# Reading the interface between a minibinder and a phosphoesterase

The starting design was a 75-residue minibinder set against a phosphoesterase from Trichococcus.

Target sequence: MVRILAVSDSHGRKDILNELAERYVNKVDYFVHCGDSELESSDLIWEIMTTVRGNCDYDPGLKDSFVLTIGDRKILTLHGHHHAVKTSNEKMKQEAKQNGASVVFYGHSHVPVAEQEDGIVFINPGSISQPRGPIREKTYCIVDIENNRLAVSYYTDQHKAVAALNQSFFI

Starting binder sequence: QGNFRRFFRANLPAEDRALMRELIRLAFRLGTRGDDPAVRAEFRALYRRLKRSVDRETLRRAFERMRILRRFENE

This is the structural model for those sequences.
Amino acid sequence: MVRILAVSDSHGRKDILNELAERYVNKVDYFVHCGDSELESSDLIWEIMTTVRGNCDYDPGLKDSFVLTIGDRKILTLHGHHHAVKTSNEKMKQEAKQNGASVVFYGHSHVPVAEQEDGIVFINPGSISQPRGPIREKTYCIVDIENNRLAVSYYTDQHKAVAALNQSFFI
Amino acid sequence: QGNFRRFFRANLPAEDRALMRELIRLAFRLGTRGDDPAVRAEFRALYRRLKRSVDRETLRRAFERMRILRRFENE
């Protein structure tokens, strides 16, 4: 089993990122930040989490995307500000296929989403600072991958389960 | 990607990996919340435990992989 914490769109809320790192460094295998942190690439949090550049991030030291390899699986992380993510998954899907990725973490919309298209799972952890959409909770998610099963569990910034958002997929 | 986790999995048994993650947590707290003497003492005690179970070169290489650990290398 591999466990990934995904968080996004923190918009300067460094304190909650530090709290997540301290709480989970002993409990998860990977931390992913999907962009719009508004922190410098030199911040200590990036020793614990891997991040991408969002539309509100101006530090040239931040990368536009990265690929995490776990066994034979590839997981793409991007922010989504160049991918029309509020309209469809098509641009993200094209980039995932180019990278051989079966999972995509993204942000930008501030809306928690977990869904599957063409065998690729698209996961938005929502915004830990400025939530949008029908469920207005500040959220992060934990993703568990074991064999061909992927489970997504959502939590508030107070670490309470948001069970209505939980999903699982065959991958 | 996840450099320290891959290195730890290849070079440390499970018990020492857990201790290393706790050491990282303490170092991160010292770097983000200030140099609390009680937390530093806890760090030093844990590091001594690791020195008894992990060879010196493996520990040195682990510390090289993380900026948050490097300032404590000589503790």

All structures and binding outcomes here came from computation, and none was measured.

The binder's helix 2 lay across two helical stretches of the target, placing F28 among target N18, A21, L44, I45 and I48. Binder R25, R29 and R33 gathered around target E22, with R33 forming a salt bridge. From helix 1, R5 hydrogen-bonded to the backbone of target V28 and D29. From helix 5, R67 reached target S42 and E47, while I68 rested against target L44 and E47.

## Helix 2 and the target's helical face

Round 1 introduced G31I, and owing to this change the complex was predicted to strengthen. Glycine, which has no side chain, had only grazed target L44, whereas isoleucine nestled against it. Binder R67 also gained contact with that leucine and a salt bridge to target E47. Covering a hydrophobic side chain probably helped, and G31I was carried forward.

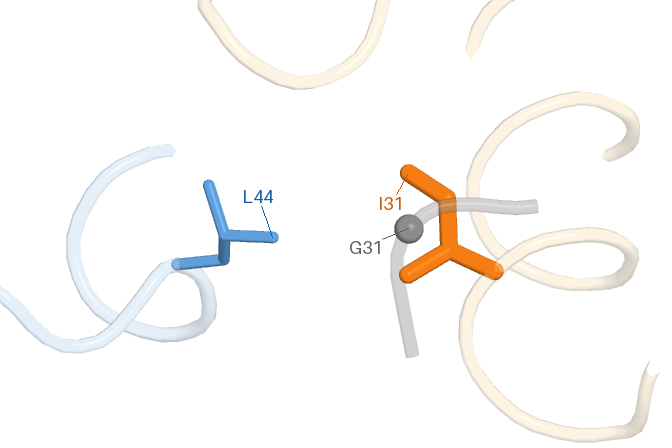
G31I beside target L44, with the old residue in gray, the new side chain in orange and the target in blue. These views use one predicted model apiece and draw its polar contacts as dashes; a bond that most other predictions lack is treated as absent in the text.

Round 2 tested R33Y, and the predicted verdict was a binder greatly impaired relative to the best design so far. Arginine had paired with the negative charge of target E22, but neutral tyrosine merely skimmed target N18, E19 and E22. Binder R29 formed its own salt bridge to that glutamate, which apparently could not replace the original.

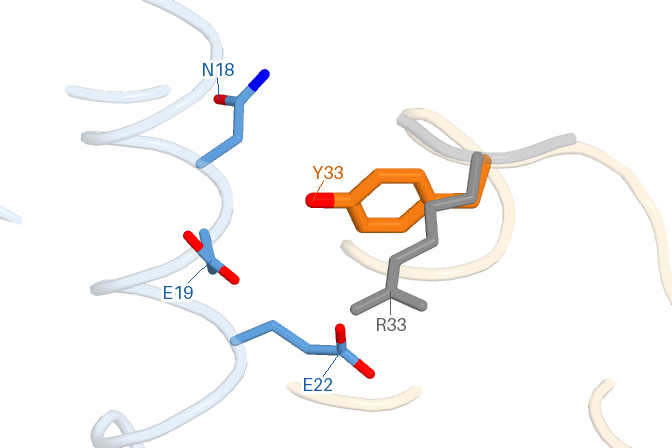
R33Y with target N18, E19 and E22.

For the F28I variant of round 3, predicted binding deteriorated. The phenylalanine had sat against target N18, A21 and I48. Isoleucine kept the latter two but exchanged N18 for target E22 and V25, and the binder shifted. A shorter, branched side chain probably could not span the surface covered by the flat ring.

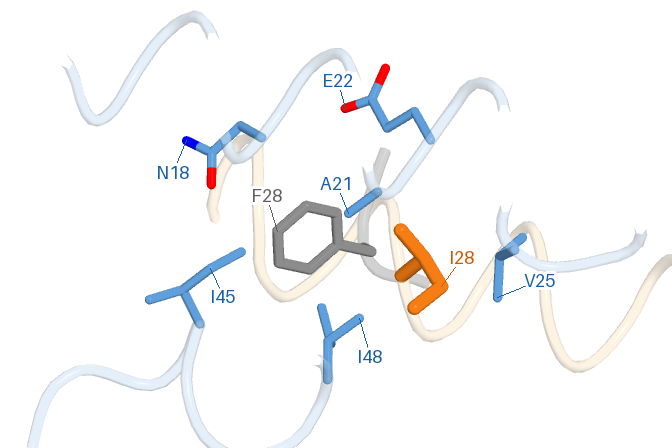
F28I among target N18, A21, E22, V25, I45 and I48.

## Helix 5 and the loop before it

In round 4, the I68R variant was predicted to associate far less readily than the best design so far. Isoleucine had fitted against target L44, E47 and I48, with its backbone hydrogen-bonded to E47. Arginine retained only L44 and bonded to the backbone of target S42, a contact that binder R67 lost as the pose moved. A long, charged side chain seemed poorly suited to this largely hydrophobic spot.

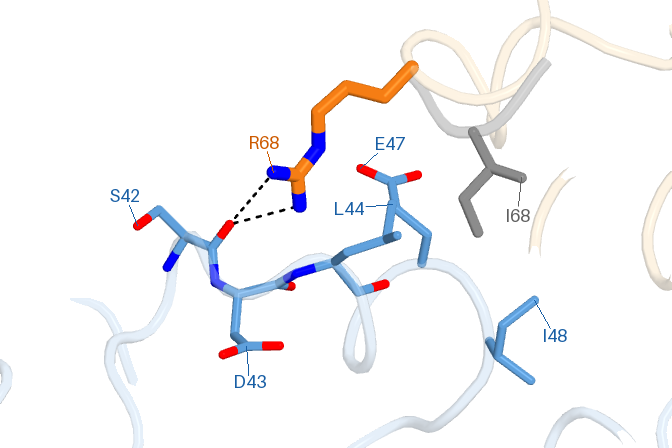
I68R with target S42, D43, L44, E47 and I48.

Round 5 made the loop change M66H, which weakened the modelled complex. Methionine and histidine both only brushed target E47, so their own contacts did not explain the result. Nearby, binder I68 lost its backbone hydrogen bond to that glutamate, which may have contributed.

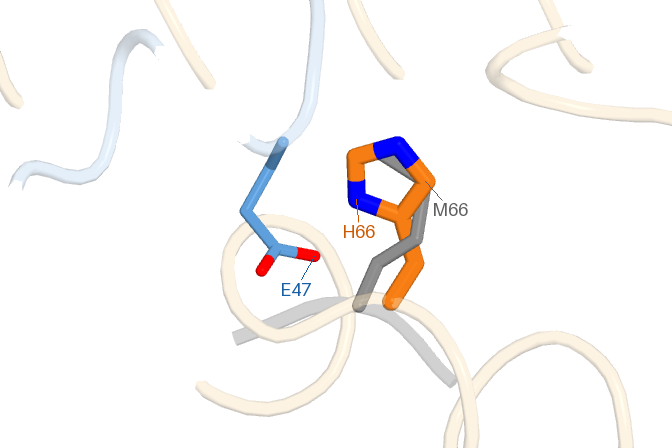
M66H next to target E47.

## The amino terminus and the flanks of the interface

Round 6 tested R5Q, and the computed verdict was an improved binder. In helix 1, arginine had hydrogen-bonded to the backbone of target V25, V28 and D29 and leaned on D29 and Y30. Glutamine kept just the D29 backbone bond and the Y30 contact. Fewer contacts did not explain a gain, although a shorter, neutral side chain may have been easier to accommodate. R5Q joined G31I in the best design so far.

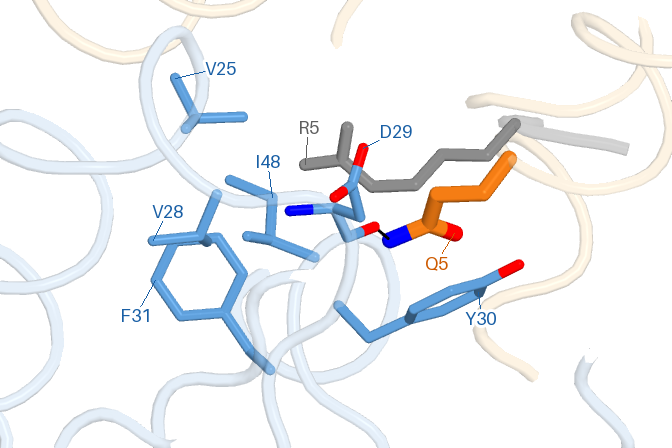
R5Q with target V25, V28, D29, Y30, F31 and I48.

For Q1G, in round 7, predicted binding remained about the same. The binder's first residue gave up its contact with target T50 and formed a backbone-to-backbone hydrogen bond with target W46. Chain ends are often flexible, which may have made the exchange unimportant. The change was not kept.

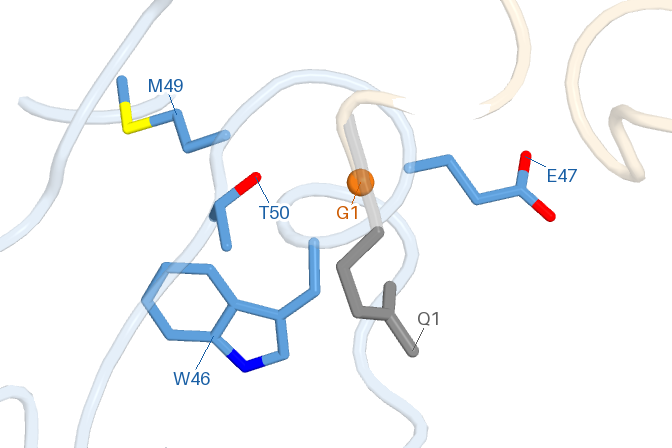
Q1G near target W46, E47, M49 and T50.

The R21E/R67L variant of round 8 was expected to associate less readily than the best design so far. In helix 2, position 21 lost target V25 but stayed against N26, adding a backbone hydrogen bond. In helix 5, R67 had touched target L44, bonded to the S42 backbone and formed a salt bridge with E47, whereas leucine made no lasting contact. The binder shifted. Losing that polar network was a plausible cause, but neither change was tested alone.

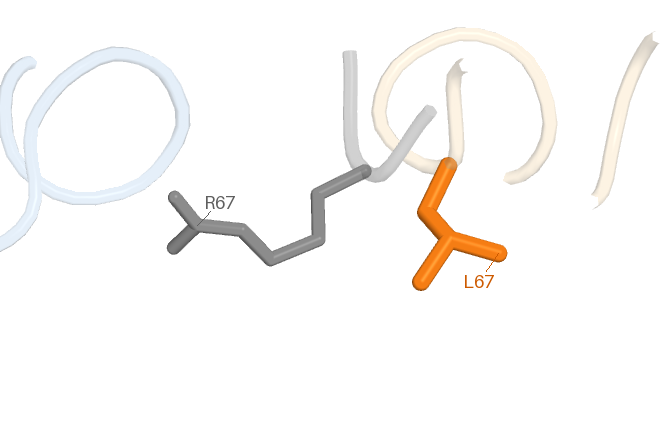
R67L, with the old binder superimposed on the new pose.

With G2A, in round 9, the modelled complex held about as well as before. Glycine's backbone hydrogen bond to target T50 disappeared and alanine found no regular partner, while binder Q5 gained contact with target D29. The lost bond therefore looked dispensable. G2A was not retained.

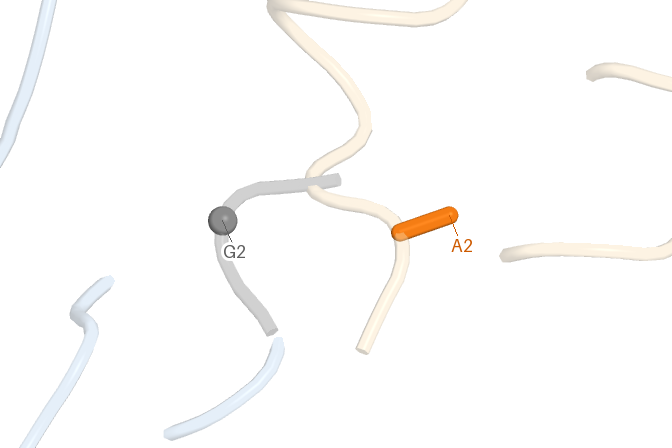
G2A, with the old binder superimposed on the new pose.

## Across helices 1, 2 and 5

Round 10 combined R29Y/I68Y, and the predicted verdict was a severely impaired binder. R29 had lain against target E22, and I68 against target L44, E47 and I48. With two tyrosines the binder could not be placed reliably, so there were no new contacts to interpret and no way to divide the blame.

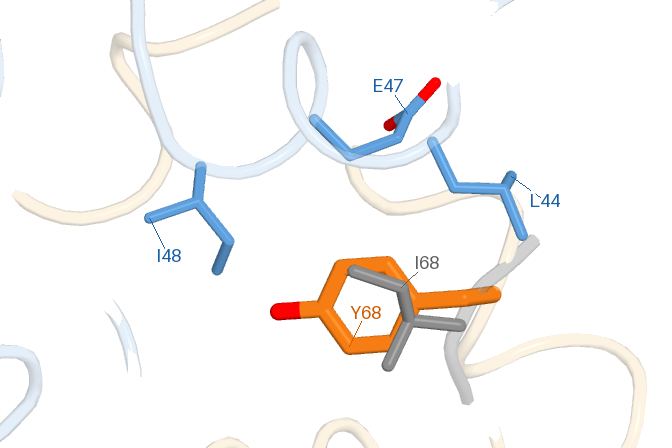
I68Y with target L44, E47 and I48.

For P13S, in round 11, binding was predicted to persist essentially unchanged. Neither proline nor serine at this loop position engaged the target consistently, which probably explained the tolerance. Binder G2 lost its bond to target T50 without evident cost. The best design so far kept its proline.

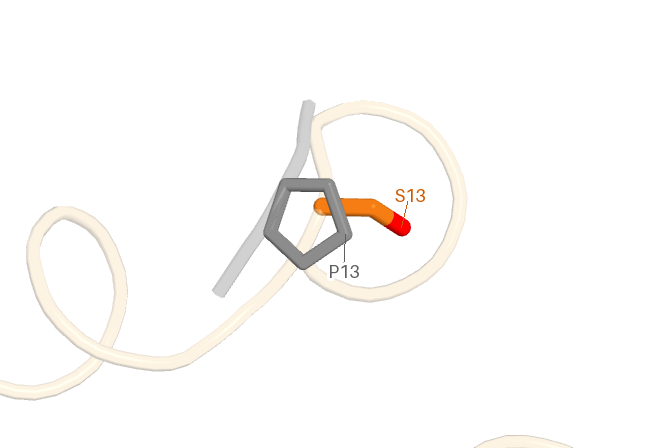
P13S in a loop of the binder.

In round 12, the R9M/I24A variant was computed to associate less readily. Helix 1's R9 had formed a salt bridge with target D29 and a hydrogen bond with Y30, and nonpolar methionine supplied neither. Position 24 in helix 2 made only glancing contacts, with target V25 and I48 before and V25 and N26 afterwards. The pose changed, and binder Q5 also lost its hold on target D29 and Y30. Helix 1 seemed to have loosened, though either change could have contributed.

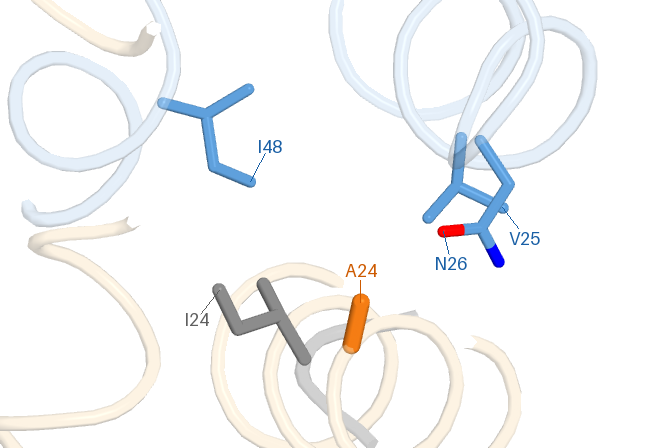
I24A near target V25, N26 and I48.

Owing to I68L, the complex in round 13 was predicted to weaken. Leucine only grazed target E47 and I48, losing isoleucine's contact with L44 and its backbone bond to E47. The binder moved, and contacts near its amino terminus rearranged. Because the two side chains have the same atoms but branch differently, the result suggested that shape mattered here as well as hydrophobicity.

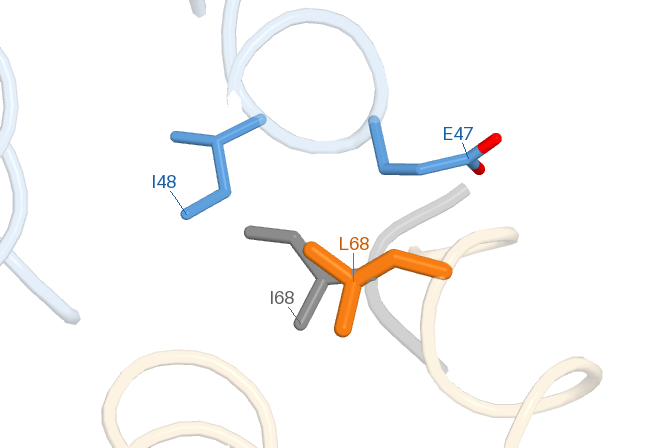
I68L beside target E47 and I48, with the old binder superimposed on the new pose.

Round 14 tested T32P, and the modelled verdict was a much poorer binder. Threonine had lightly touched target N18 and E22, and proline held no steady contact. So small a loss hardly accounted for the outcome. Proline lacks the backbone hydrogen used in helical bonding, so it probably disturbed helix 2 between I31 and R33.

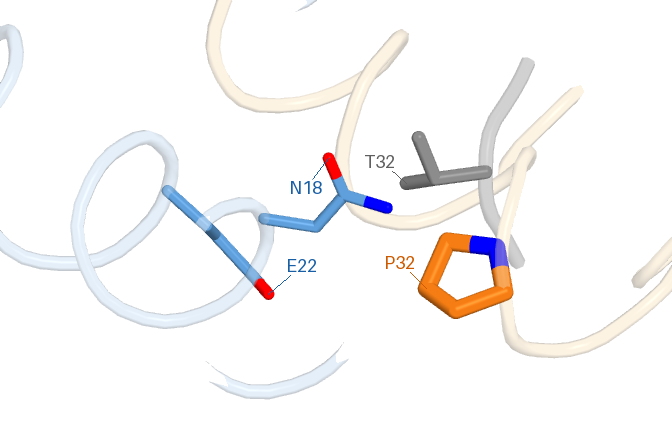
T32P with target N18 and E22.

For R71Q, in round 15, expected binding stayed roughly level. Arginine and glutamine alike just skimmed target L44, suggesting that this helix 5 position was peripheral and its charge unnecessary. The change was not carried forward.

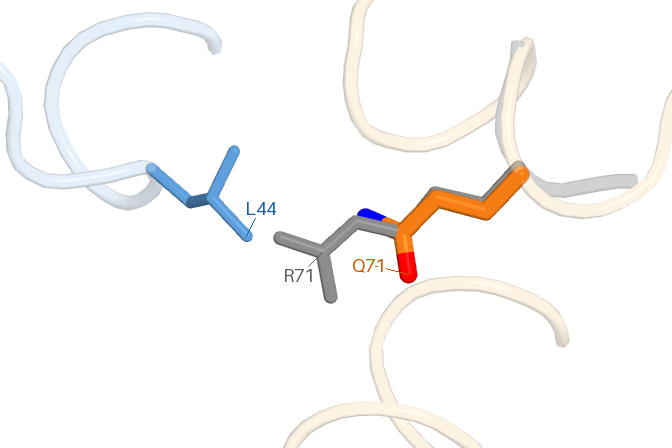
R71Q beside target L44.

## Helix 2 and the amino-terminal loop

The F28M variant of round 16 was predicted to associate far less readily than the best design so far. Where the ring had pressed against target N18, A21 and I48, methionine made only faint contact with those residues and I45. Like isoleucine earlier, it was hydrophobic but lacked the broad, rigid face that this site appeared to prefer.

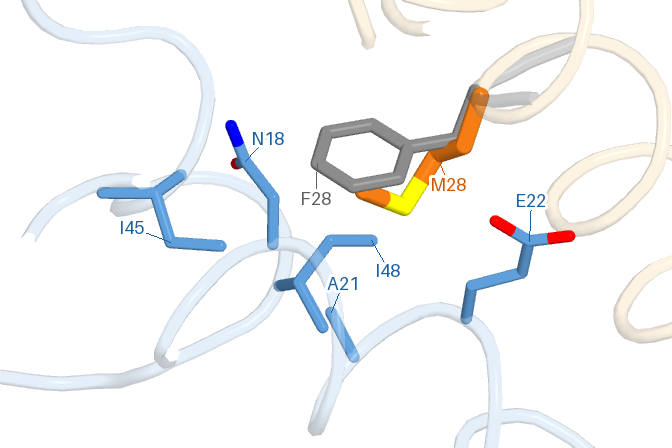
F28M among target N18, A21, E22, I45 and I48.

Round 17 introduced R29L, and the computed complex weakened. Both side chains lay against target E22, and binder F28 and T32 even gained contacts with it, so the contacts alone offered no explanation. Removing a positive charge beside the glutamate may have cost electrostatic attraction, even without a salt bridge to break.

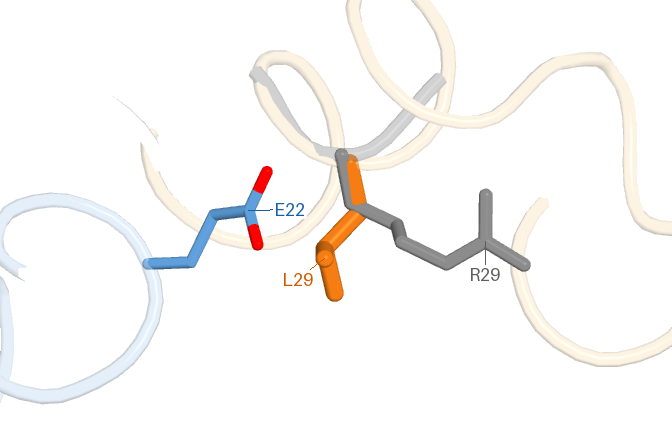
R29L against target E22.

Round 18 paired G2N/R21L, and the predicted verdict was an improved binder. Asparagine lost glycine's backbone bond to target T50 and found no stable replacement. Leucine kept arginine's contact with target N26 but not V25. Elsewhere, binder R25 gained a salt bridge to target E22, R9 settled against target Y30, and Q5 traded contact with Y30 for D29. These indirect adjustments may have supplied the gain, but neither change could be credited alone. Both were kept.

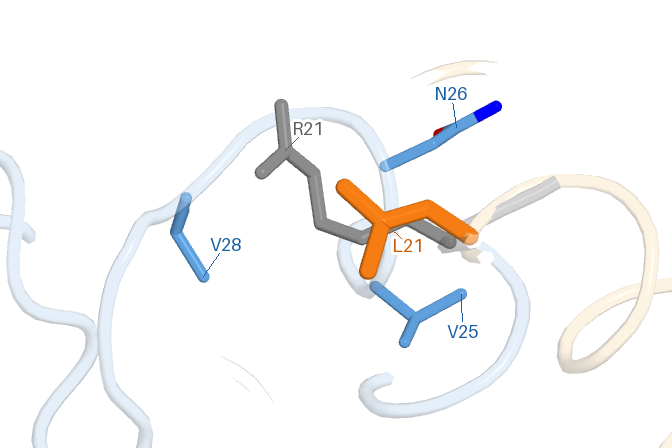
R21L with target V25, N26 and V28.

## What this target wants from a binder

The best design overall carried G2N/R5Q/R21L/G31I. It was predicted to bind far better than the starting design, and its interface was modelled with confidence.

Final binder sequence: QNNFQRFFRANLPAEDRALMLELIRLAFRLITRGDDPAVRAEFRALYRRLKRSVDRETLRRAFERMRILRRFENE

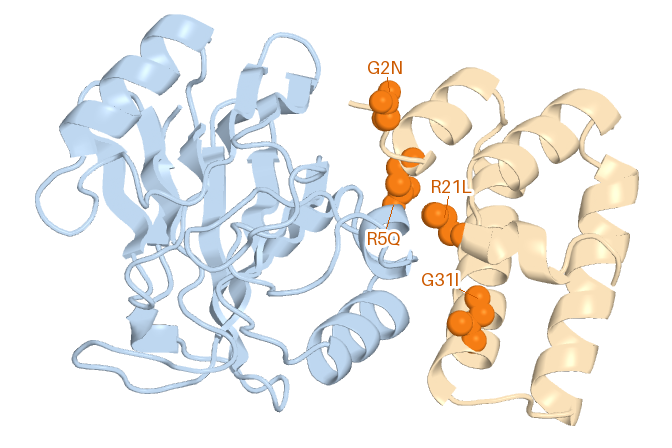
The whole final complex, with the target in pale blue, the binder in pale orange and the side chains of G2N/R5Q/R21L/G31I as orange spheres.

The predictions favored three closely fitted hydrophobic side chains on the binder: phenylalanine at 28 against target N18, A21 and I48, isoleucine at 31 against target L44, and isoleucine at 68 against target L44, E47 and I48.

Around these, they favored arginines facing the target's acidic residues. Binder R33 and R29, beside target E22, had support from single changes. Support for R67 at target E47 and R9 at target D29 came from paired changes, and R25 was never varied. Arginine was not preferred everywhere, since glutamine did better at 5 and leucine at 21 belonged to an improving pair. Binder positions 1, 2, 13 and 71 tolerated the substitutions tried.

The predictions argued against removing positive charge near target E22, or placing proline at binder position 32, histidine at 66 or arginine at 68. They also argued against treating hydrophobic residues as interchangeable, because at 28 and 68 even seemingly mild replacements reduced predicted binding.